# Mutational analysis of a minibinder against a bacterial DUF1292 domain-containing protein

The target is a bacterial DUF1292 domain-containing protein.

Target sequence: MKQDNLETQFVVCIENEGYAASLELRKIYLLVADADAAEHQLIRVIDESGEDYLYPVEYFVPIELPQAVEKAFSVTTIQL

Starting binder sequence: SDFIFAFLGYLFIELLQNGLTPEELKRELIERLAEEFGMIADESSFSPEVRAAIESYTQQYAKIVEKMNQ

In silico complex, binder last:
């Protein structure tokens, strides 16, 4: 019945020019799917505020993490 | 088993912020993992699956460092 595909993708911030209050270099953030963003060289990311915003795609590098780690990002009581 | 891979993933996340070279990151992964599981700090101490994961993290990190230097 229920098909909950929590597709979680992670990105590492490698540039934060102009966004230093919202992004920290070398820190991991969650990618939020946004089909329109790619057309404008942007990606949607949950930043330090805990809300999602559009950022230049070149500010990030995607990474792969084990499923166990991905699950921990889904639990608000666990901090990395 | 699954605990070693989860621990390794959390180590990778922690080490991202330490300003390491890829070679230093690999060494830290091996040393910290060996210490946690009571093993000799050498790559040969780990299963092929763990060694592959260490290599994958090292390669991902090298790409990150390379892009930061562009």
């Amino acid at each position: 019945m229920k098909q909950d595909n929590l597709e979680t993708q992670f990105v590492v911030c490698i540039e934060n020019e102009g966004y230093a209050a919202s992004l920290e270099l070398r820190k991991i953030y969650l990618l939020v799917a946004d089909a329109d963003a790619a057309e404008h060289q942007l990606i949607r990311v949950i930043d330090e505020s805990g809300e999602d915003y559009l950022y230049p795609v070149e500010y990030f590098v995607p990474i792969e993490l084990p499923q166990a780690v991905e699950k921990a990002f889904s639990v608000t009581t666990i901090q990395l | 088993s699954d605990f070693i891979f989860a621990f390794l993933g959390y180590l990778f996340i922690e080490l991202l912020q330490n300003g390491l070279t890829p070679e230093e990151l690999k060494r830290e992964l091996i040393e910290r993992l060996a210490e946690e599981f009571g093993m000799i700090a050498d790559e040969s101490s780990f299963s092929p699956e763990v060694r592959a994961a260490i290599e994958s993290y090292t390669q991902q990190y090298a790409k990150i460092v390379e892009k930061m230097n562009q």

Every structure and binding outcome described here comes from computation rather than experiment.

Design 1. Here the binder mutation Gly19Glu is examined. Predicted binding to the target is enhanced by it. Glycine at this loop position only grazes target Arg26, whereas glutamate packs against it. The added surface probably helps, as may a negative charge near the arginine, although no salt bridge is seen. This design becomes the running best.

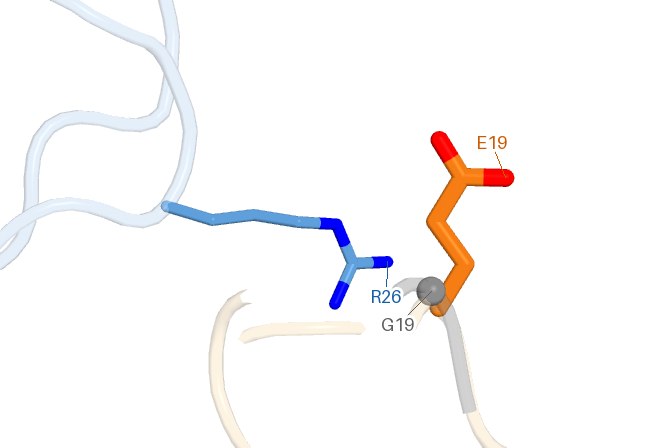
Gly19Glu beside target Arg26, with the old side chain in gray, the new one in orange and the target residue in blue. In every panel, a dashed line is a polar contact in that particular model; the text goes by what most predictions agree on, which may be fewer bonds.

Design 2. The binder is altered by Leu16Asp/Tyr61Leu. Its predicted grip on the target is thereby greatly loosened. In the running best, Leu16 in helix 1 lies against target Ile28 and hydrogen-bonds through its backbone to target Arg26, while Tyr61 in helix 3 bonds to the same arginine. The variant cannot be placed reliably. Plausibly, aspartate suits the nonpolar neighbor poorly, and leucine cannot replace the tyrosine's hydrogen bond.

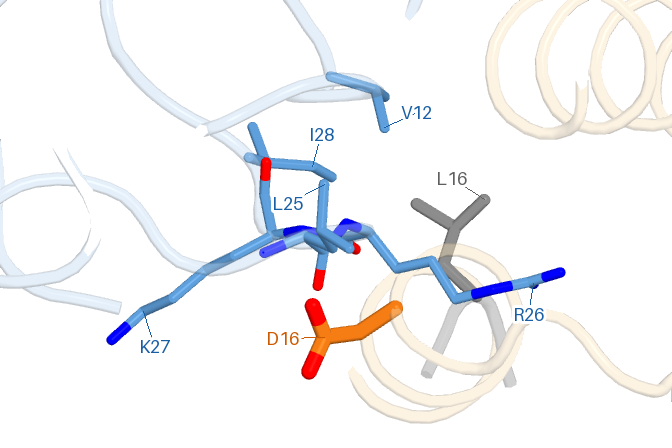
Leu16Asp, with the variant laid onto the earlier pose, near target Val12, Arg26 and Ile28.

Design 3. Set against the running best, the Leu16Asp/Lys67Tyr variant is predicted to bind far more weakly. The binder's Lys67, in helix 3, ordinarily rests on target Val61, but again no dependable pose emerges. Suspicion falls on the aspartate shared with Design 2, though neither design tests it alone.

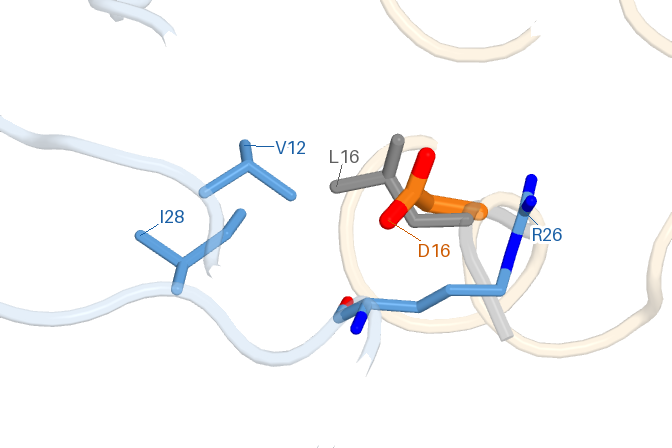
Leu16Asp with target Val12, Arg26 and Ile28.

Design 4. Here Ala6Leu/Leu33Phe is examined. Modelled binding is enhanced. Alanine in helix 1 scarcely reaches Ala68 and Val69 on the target's helix, while the longer leucine packs against both, a natural match of nonpolar surfaces. Binder position 33, in helix 2, has no lasting target contact with either side chain. Leu6 is thus the likelier contributor, although an effect of Phe33 on the binder's fold is possible. Both mutations are carried forward.

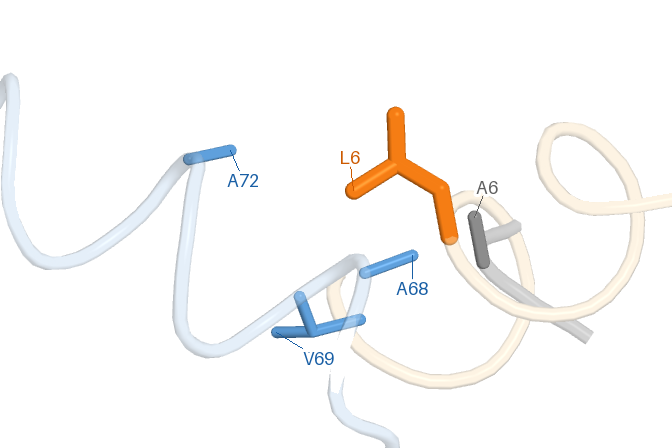
Ala6Leu with target Ala68, Val69 and Ala72.

Design 5. The binder is altered by Leu16Tyr/Gln17Leu. Its computed grip is thereby much loosened. In the running best, Gln17 in helix 1 lies along target Arg26 and hydrogen-bonds to its backbone. A leucine side chain cannot make that bond, and tyrosine may fit poorly in the space occupied by the binder's Leu16. Without a trustworthy pose for the variant, both explanations remain inferences.

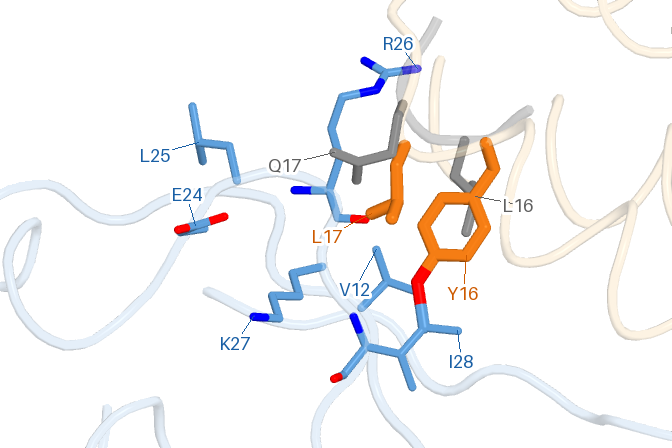
Leu16Tyr/Gln17Leu with target Val12 and the stretch from Glu24 to Ile28.

Design 6. Compared with the running best, the Glu19Trp/Met68Phe variant is expected to bind far more weakly. Tryptophan in the loop still meets target Arg26, and phenylalanine in helix 3 keeps methionine's contacts with target Ile14 and Arg26. Elsewhere, binder Tyr57 moves from target Leu65 to Pro66. These contacts do not explain so large a loss; the missing negative charge or the rigid rings may matter.

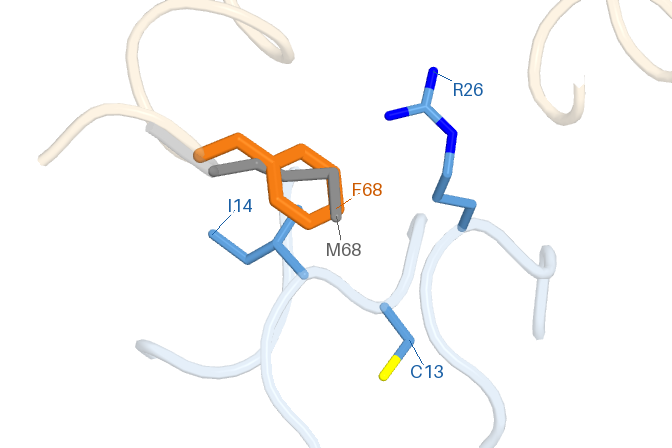
Met68Phe with target Cys13, Ile14 and Arg26.

Design 7. Here Phe12Ile/Lys67Leu is examined. Predicted binding is diminished. Phenylalanine in helix 1 only brushes target Ile63 and Leu65, whereas isoleucine settles against Leu65. Leucine, like the lysine it replaces, contacts target Val61. The contacts offer no clear cause, but they show that added nonpolar packing need not improve a design.

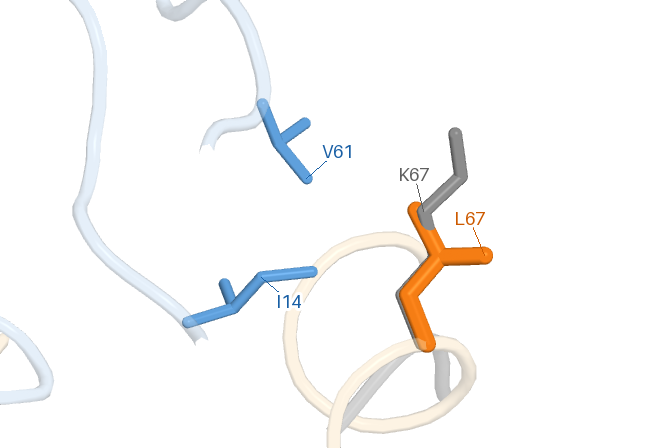
Lys67Leu with target Ile14 and Val61.

Design 8. The binder is altered by Tyr10Ala/Gln60Thr. Its modelled grip is thereby loosened. Alanine in helix 1 gives up tyrosine's contact with target Ala72. Threonine in helix 3 still touches target Ile63 but loses glutamine's packing against target Glu64 and the hydrogen bond to that residue's backbone. Binder Lys67 also trades target Val61 for Ile14, and binder Met68 picks up target Leu25. Both new side chains seem too short to do their predecessors' work.

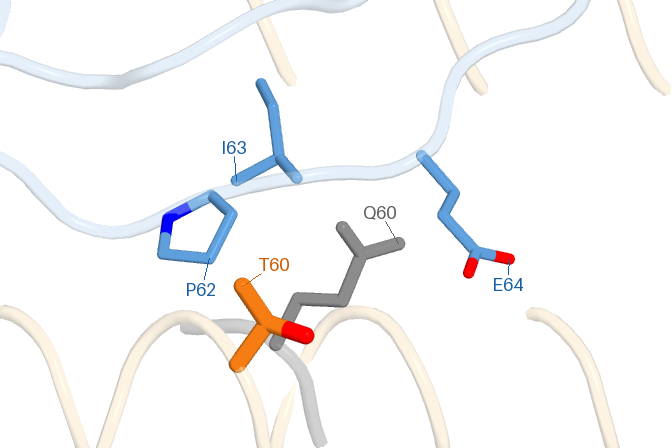
Gln60Thr with target Pro62, Ile63 and Glu64.

Design 9. Against the running best, the Ile13Phe/Leu16Arg variant is predicted to bind much more weakly. Isoleucine in helix 1 contacts target Ile28 and Phe73, while phenylalanine finds no stable partner. Arginine keeps the backbone hydrogen bond to target Arg26 and adds a salt bridge to target Glu24, but leaves target Ile28. The pose shifts, and binder Glu19 and Tyr61 lose hold of target Arg26. The new salt bridge apparently cannot repay the disruption.

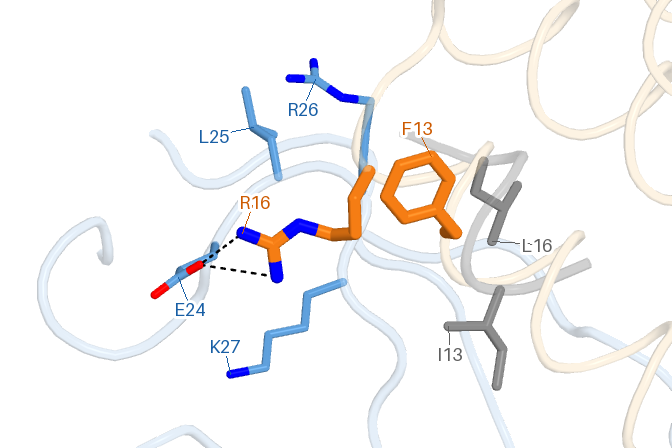
Ile13Phe/Leu16Arg, with the old binder laid onto the new pose, near target Glu24, Leu25, Arg26 and Lys27.

Design 10. Here Asp2Arg/Tyr57Met is examined. Computed binding is enhanced. Binder position 2, in helix 1, only skims target Ala68 before and after. In helix 3, tyrosine lies on target Leu65, whereas methionine lies on Pro66. Binder Phe12 now packs against target Leu65, binder Tyr10 reaches target Phe73, and the backbone of binder Asn18 bonds to target Arg26, although binder Leu16 and Glu19 lose their packing. Flexible methionine may let the helices settle more favorably, but its effect is not isolated. Both mutations join the running best.

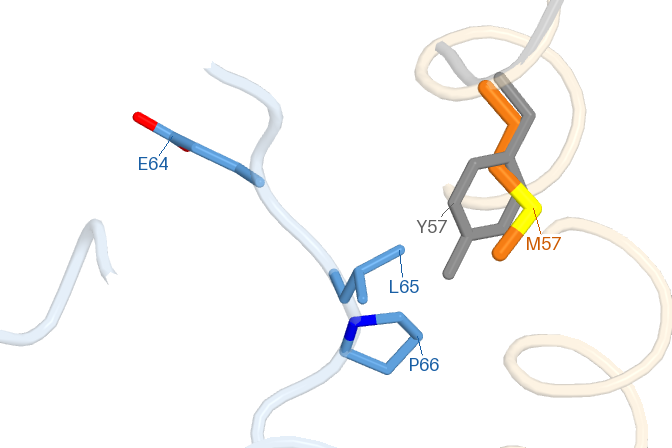
Tyr57Met with target Glu64, Leu65 and Pro66.

Design 11. The binder is altered by Tyr10His/Leu16Lys. Its predicted grip is thereby greatly loosened. The binder adopts a different pose, with histidine against target Phe10 and Leu30 instead of tyrosine's partner, Phe73. Lysine makes no persistent contact, so the backbone hydrogen bond to target Arg26 disappears. These more polar side chains probably suit the largely nonpolar original site poorly.

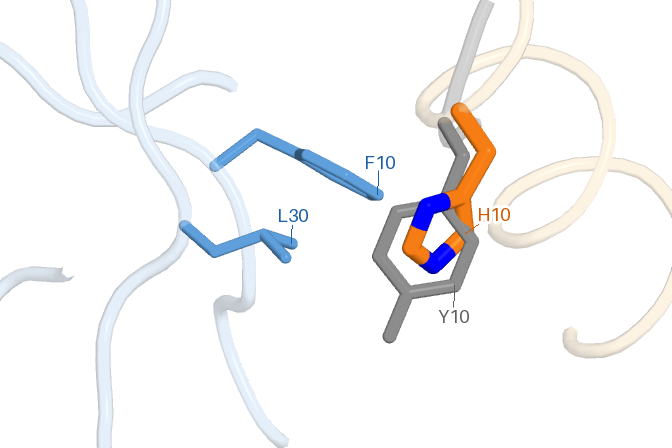
Tyr10His, with the old binder laid onto the new pose, near target Phe10 and Leu30.

Design 12. Beside the running best, the Leu6Trp/Met68Phe variant is expected to bind far more weakly. Tryptophan lies on target Ala72 and Phe73, further along the helix than leucine's partners, Ala68 and Val69, which binder Phe5 takes over. Phe68 retains methionine's contacts with target Ile14 and Arg26. However, binder Tyr10, Ile13 and Ile64 lose target Phe73, Leu65 and Val61, respectively. The bulky indole may displace this packing, though Met68Phe, shared with Design 6, could also be responsible.

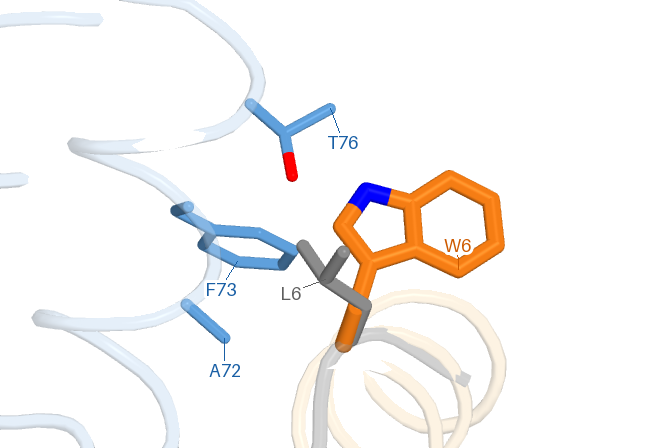
Leu6Trp, with the old binder laid onto the new pose, near target Ala72, Phe73 and Thr76.

Design 13. Here Phe12Asp/Ile64Val is examined. Predicted binding is sharply diminished. In the running best, Phe12 rests on target Leu65, and Ile64 in helix 3 spans the target's strand residues Val12 and Val61. The variant yields no credible pose. Aspartate would put a charge beside a leucine, presumably a harsher change than trimming one carbon from isoleucine.

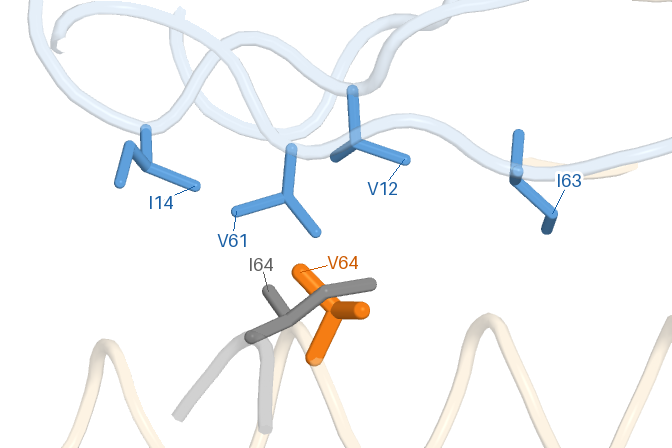
Ile64Val with target Val12, Ile14, Val61 and Ile63.

Design 14. The binder is altered by Leu6Glu/Met57Tyr. Its modelled grip is thereby loosened. Glutamate keeps leucine's contact with target Ala68 but loses Val69. Tyrosine returns to target Leu65 in place of methionine's Pro66, and binder Phe12 loses its own contact with that leucine. Gains elsewhere, including binder Leu16 on target Ile28, do not compensate. Either the charge against a nonpolar helix or the restored ring could account for the decline.

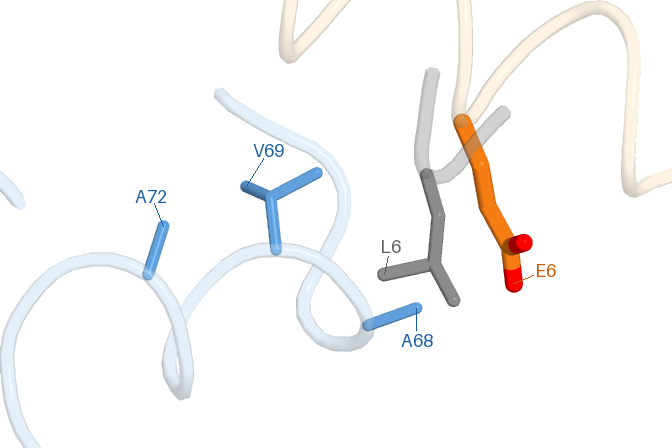
Leu6Glu with target Ala68, Val69 and Ala72.

Design 15. Relative to the running best, the Ile13Leu/Lys67Ile variant is predicted to bind more weakly. Leu13 keeps isoleucine's contact with target Ile28 but exchanges target Leu65 for Phe10 and Phe73. Binder Ile67 stays on target Val61, which binder Ile64 loses, and binder Leu6 cedes target Ala68 and Val69 to binder Phe5. Even an exchange of isomers may rearrange an interface, though removing the lysine could contribute.

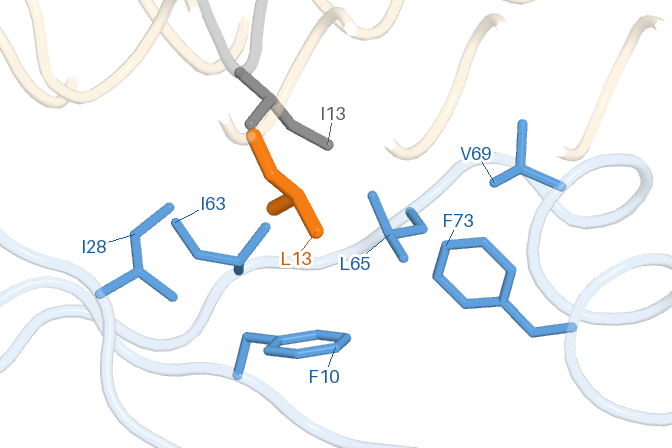
Ile13Leu with target Phe10, Ile28, Leu65 and Phe73.

Design 16. Here Asn18Glu/Ile64Val is examined. Computed binding is essentially unaffected, and the running best is retained. Glutamate in the loop preserves asparagine's hydrogen bond to target Arg26, understandably, since it comes from the binder's backbone. Valine, like isoleucine, reaches target Val12 and Val61, and binder Leu16 regains target Ile28. This tolerance of valine points to Phe12Asp as the main liability in Design 13.

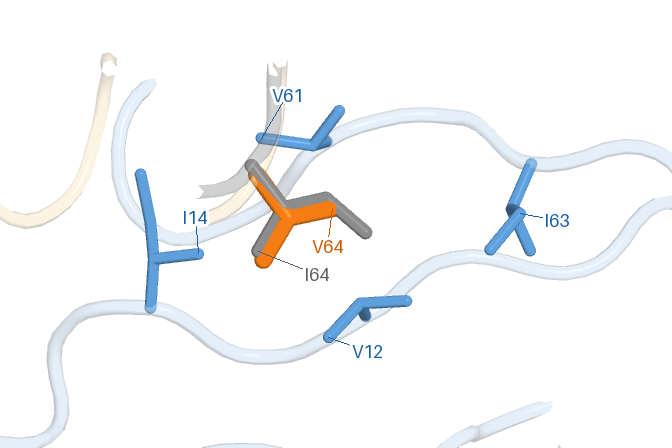
Ile64Val among target Val12, Ile14, Val61 and Ile63.

Design 17. The binder is altered by Gly9Asp. Its predicted grip is thereby greatly loosened. Glycine in helix 1 makes only glancing contact with target Pro66 and Val69. Aspartate packs against target Leu65 and Gln67 and hydrogen-bonds to the backbone of target Gln67 and Ala68. Yet the pose shifts, pulling binder Leu6 off target Ala68 and Val69, and binder Met57 off target Pro66. Glycine's value probably lies in allowing a close approach.

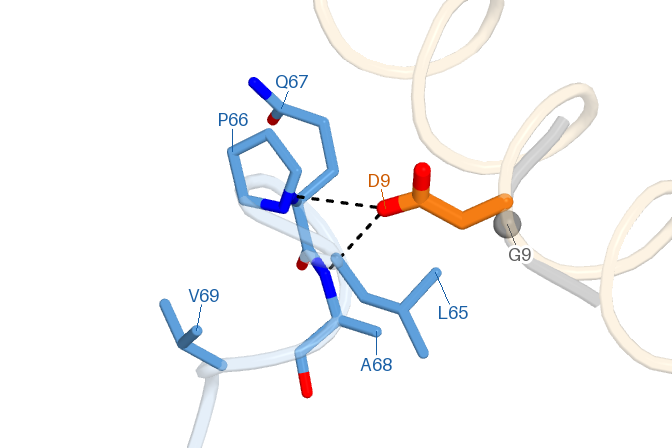
Gly9Asp with the target stretch from Leu65 to Val69.

Design 18. Compared with the running best, the Gln60His variant is expected to bind far more weakly. Glutamine lies against target Ile63 and Glu64 and hydrogen-bonds to the latter's backbone; with histidine, no reliable pose is found. The ring probably cannot reproduce the reach and geometry of the amide, consistent with the bond that threonine loses in Design 8.

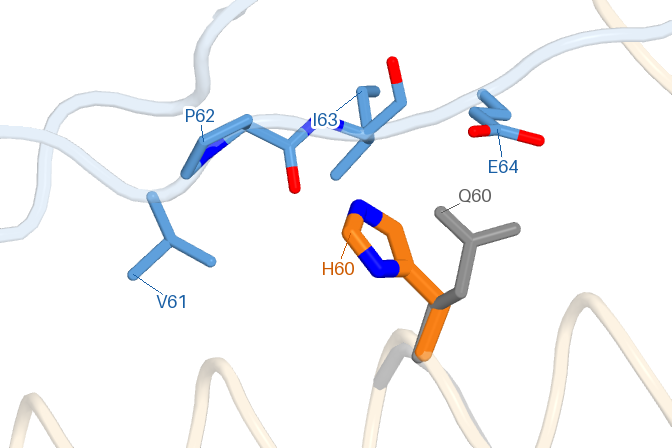
Gln60His, with the variant laid onto the earlier pose, near target Val61, Pro62, Ile63 and Glu64.

Design 19. Here Phe33Val/Met57Tyr is examined. Predicted binding is diminished. Binder position 33 still has no lasting target contact, and tyrosine only skims target Glu64, Leu65 and Pro66, whereas methionine packs against the proline. Binder Tyr10, Phe12 and Gln60 lose target Phe73, Leu65 and Ile63, respectively. Together with Designs 10 and 14, this suggests a preference for methionine, although valine might also disturb the binder's own packing.

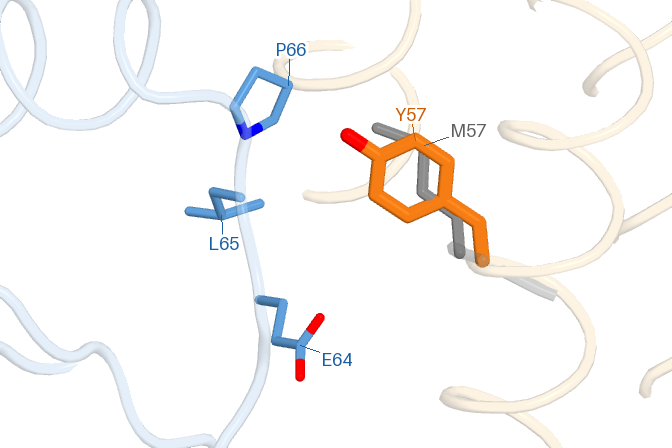
Met57Tyr with target Glu64, Leu65 and Pro66.

The best design overall is Design 10, which carries Asp2Arg/Ala6Leu/Gly19Glu/Leu33Phe/Tyr57Met. Its interface is modelled with confidence, and its predicted binding is far better than that of the starting binder.

Final binder sequence: SRFIFLFLGYLFIELLQNELTPEELKRELIERFAEEFGMIADESSFSPEVRAAIESMTQQYAKIVEKMNQ

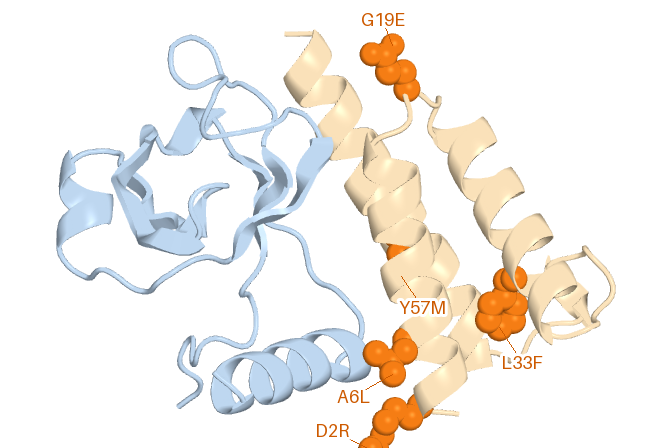
The final complex, with the target in pale blue, the binder in pale orange and the side chains that differ from the start as orange spheres.

The predictions favor a binder that covers this target's nonpolar surface with closely fitted side chains. On helix 1, that means leucine at position 6 for target Ala68 and Val69, tyrosine at 10 for target Phe73, phenylalanine at 12 for target Leu65, and isoleucine at 13 for target Ile28 and Leu65, with glycine at 9 leaving room. On helix 3, it means methionine at 57 for target Pro66, isoleucine or valine at 64 for target Val12 and Val61, lysine at 67 alongside target Val61, and methionine at 68 for target Ile14 and Arg26. Most of these preferences rest on paired mutations and are correspondingly tentative.

The favored polar contacts gather at two sites. Binder Gln60 bonds to the backbone of target Glu64, while target Arg26 is held by the binder's Gln17 and Tyr61 and the backbones of its Leu16 and Asn18. Nearby, glutamate is preferred to glycine at binder position 19 and tolerated at 18. The predictions argue against charged or aromatic replacements for binder Leu16, acidic residues at 6, 9 or 12, bulky rings at 6, 13, 19 or 68, and threonine or histidine at 60. They also disfavor a new salt bridge or hydrogen bond that comes at the expense of the surrounding fit.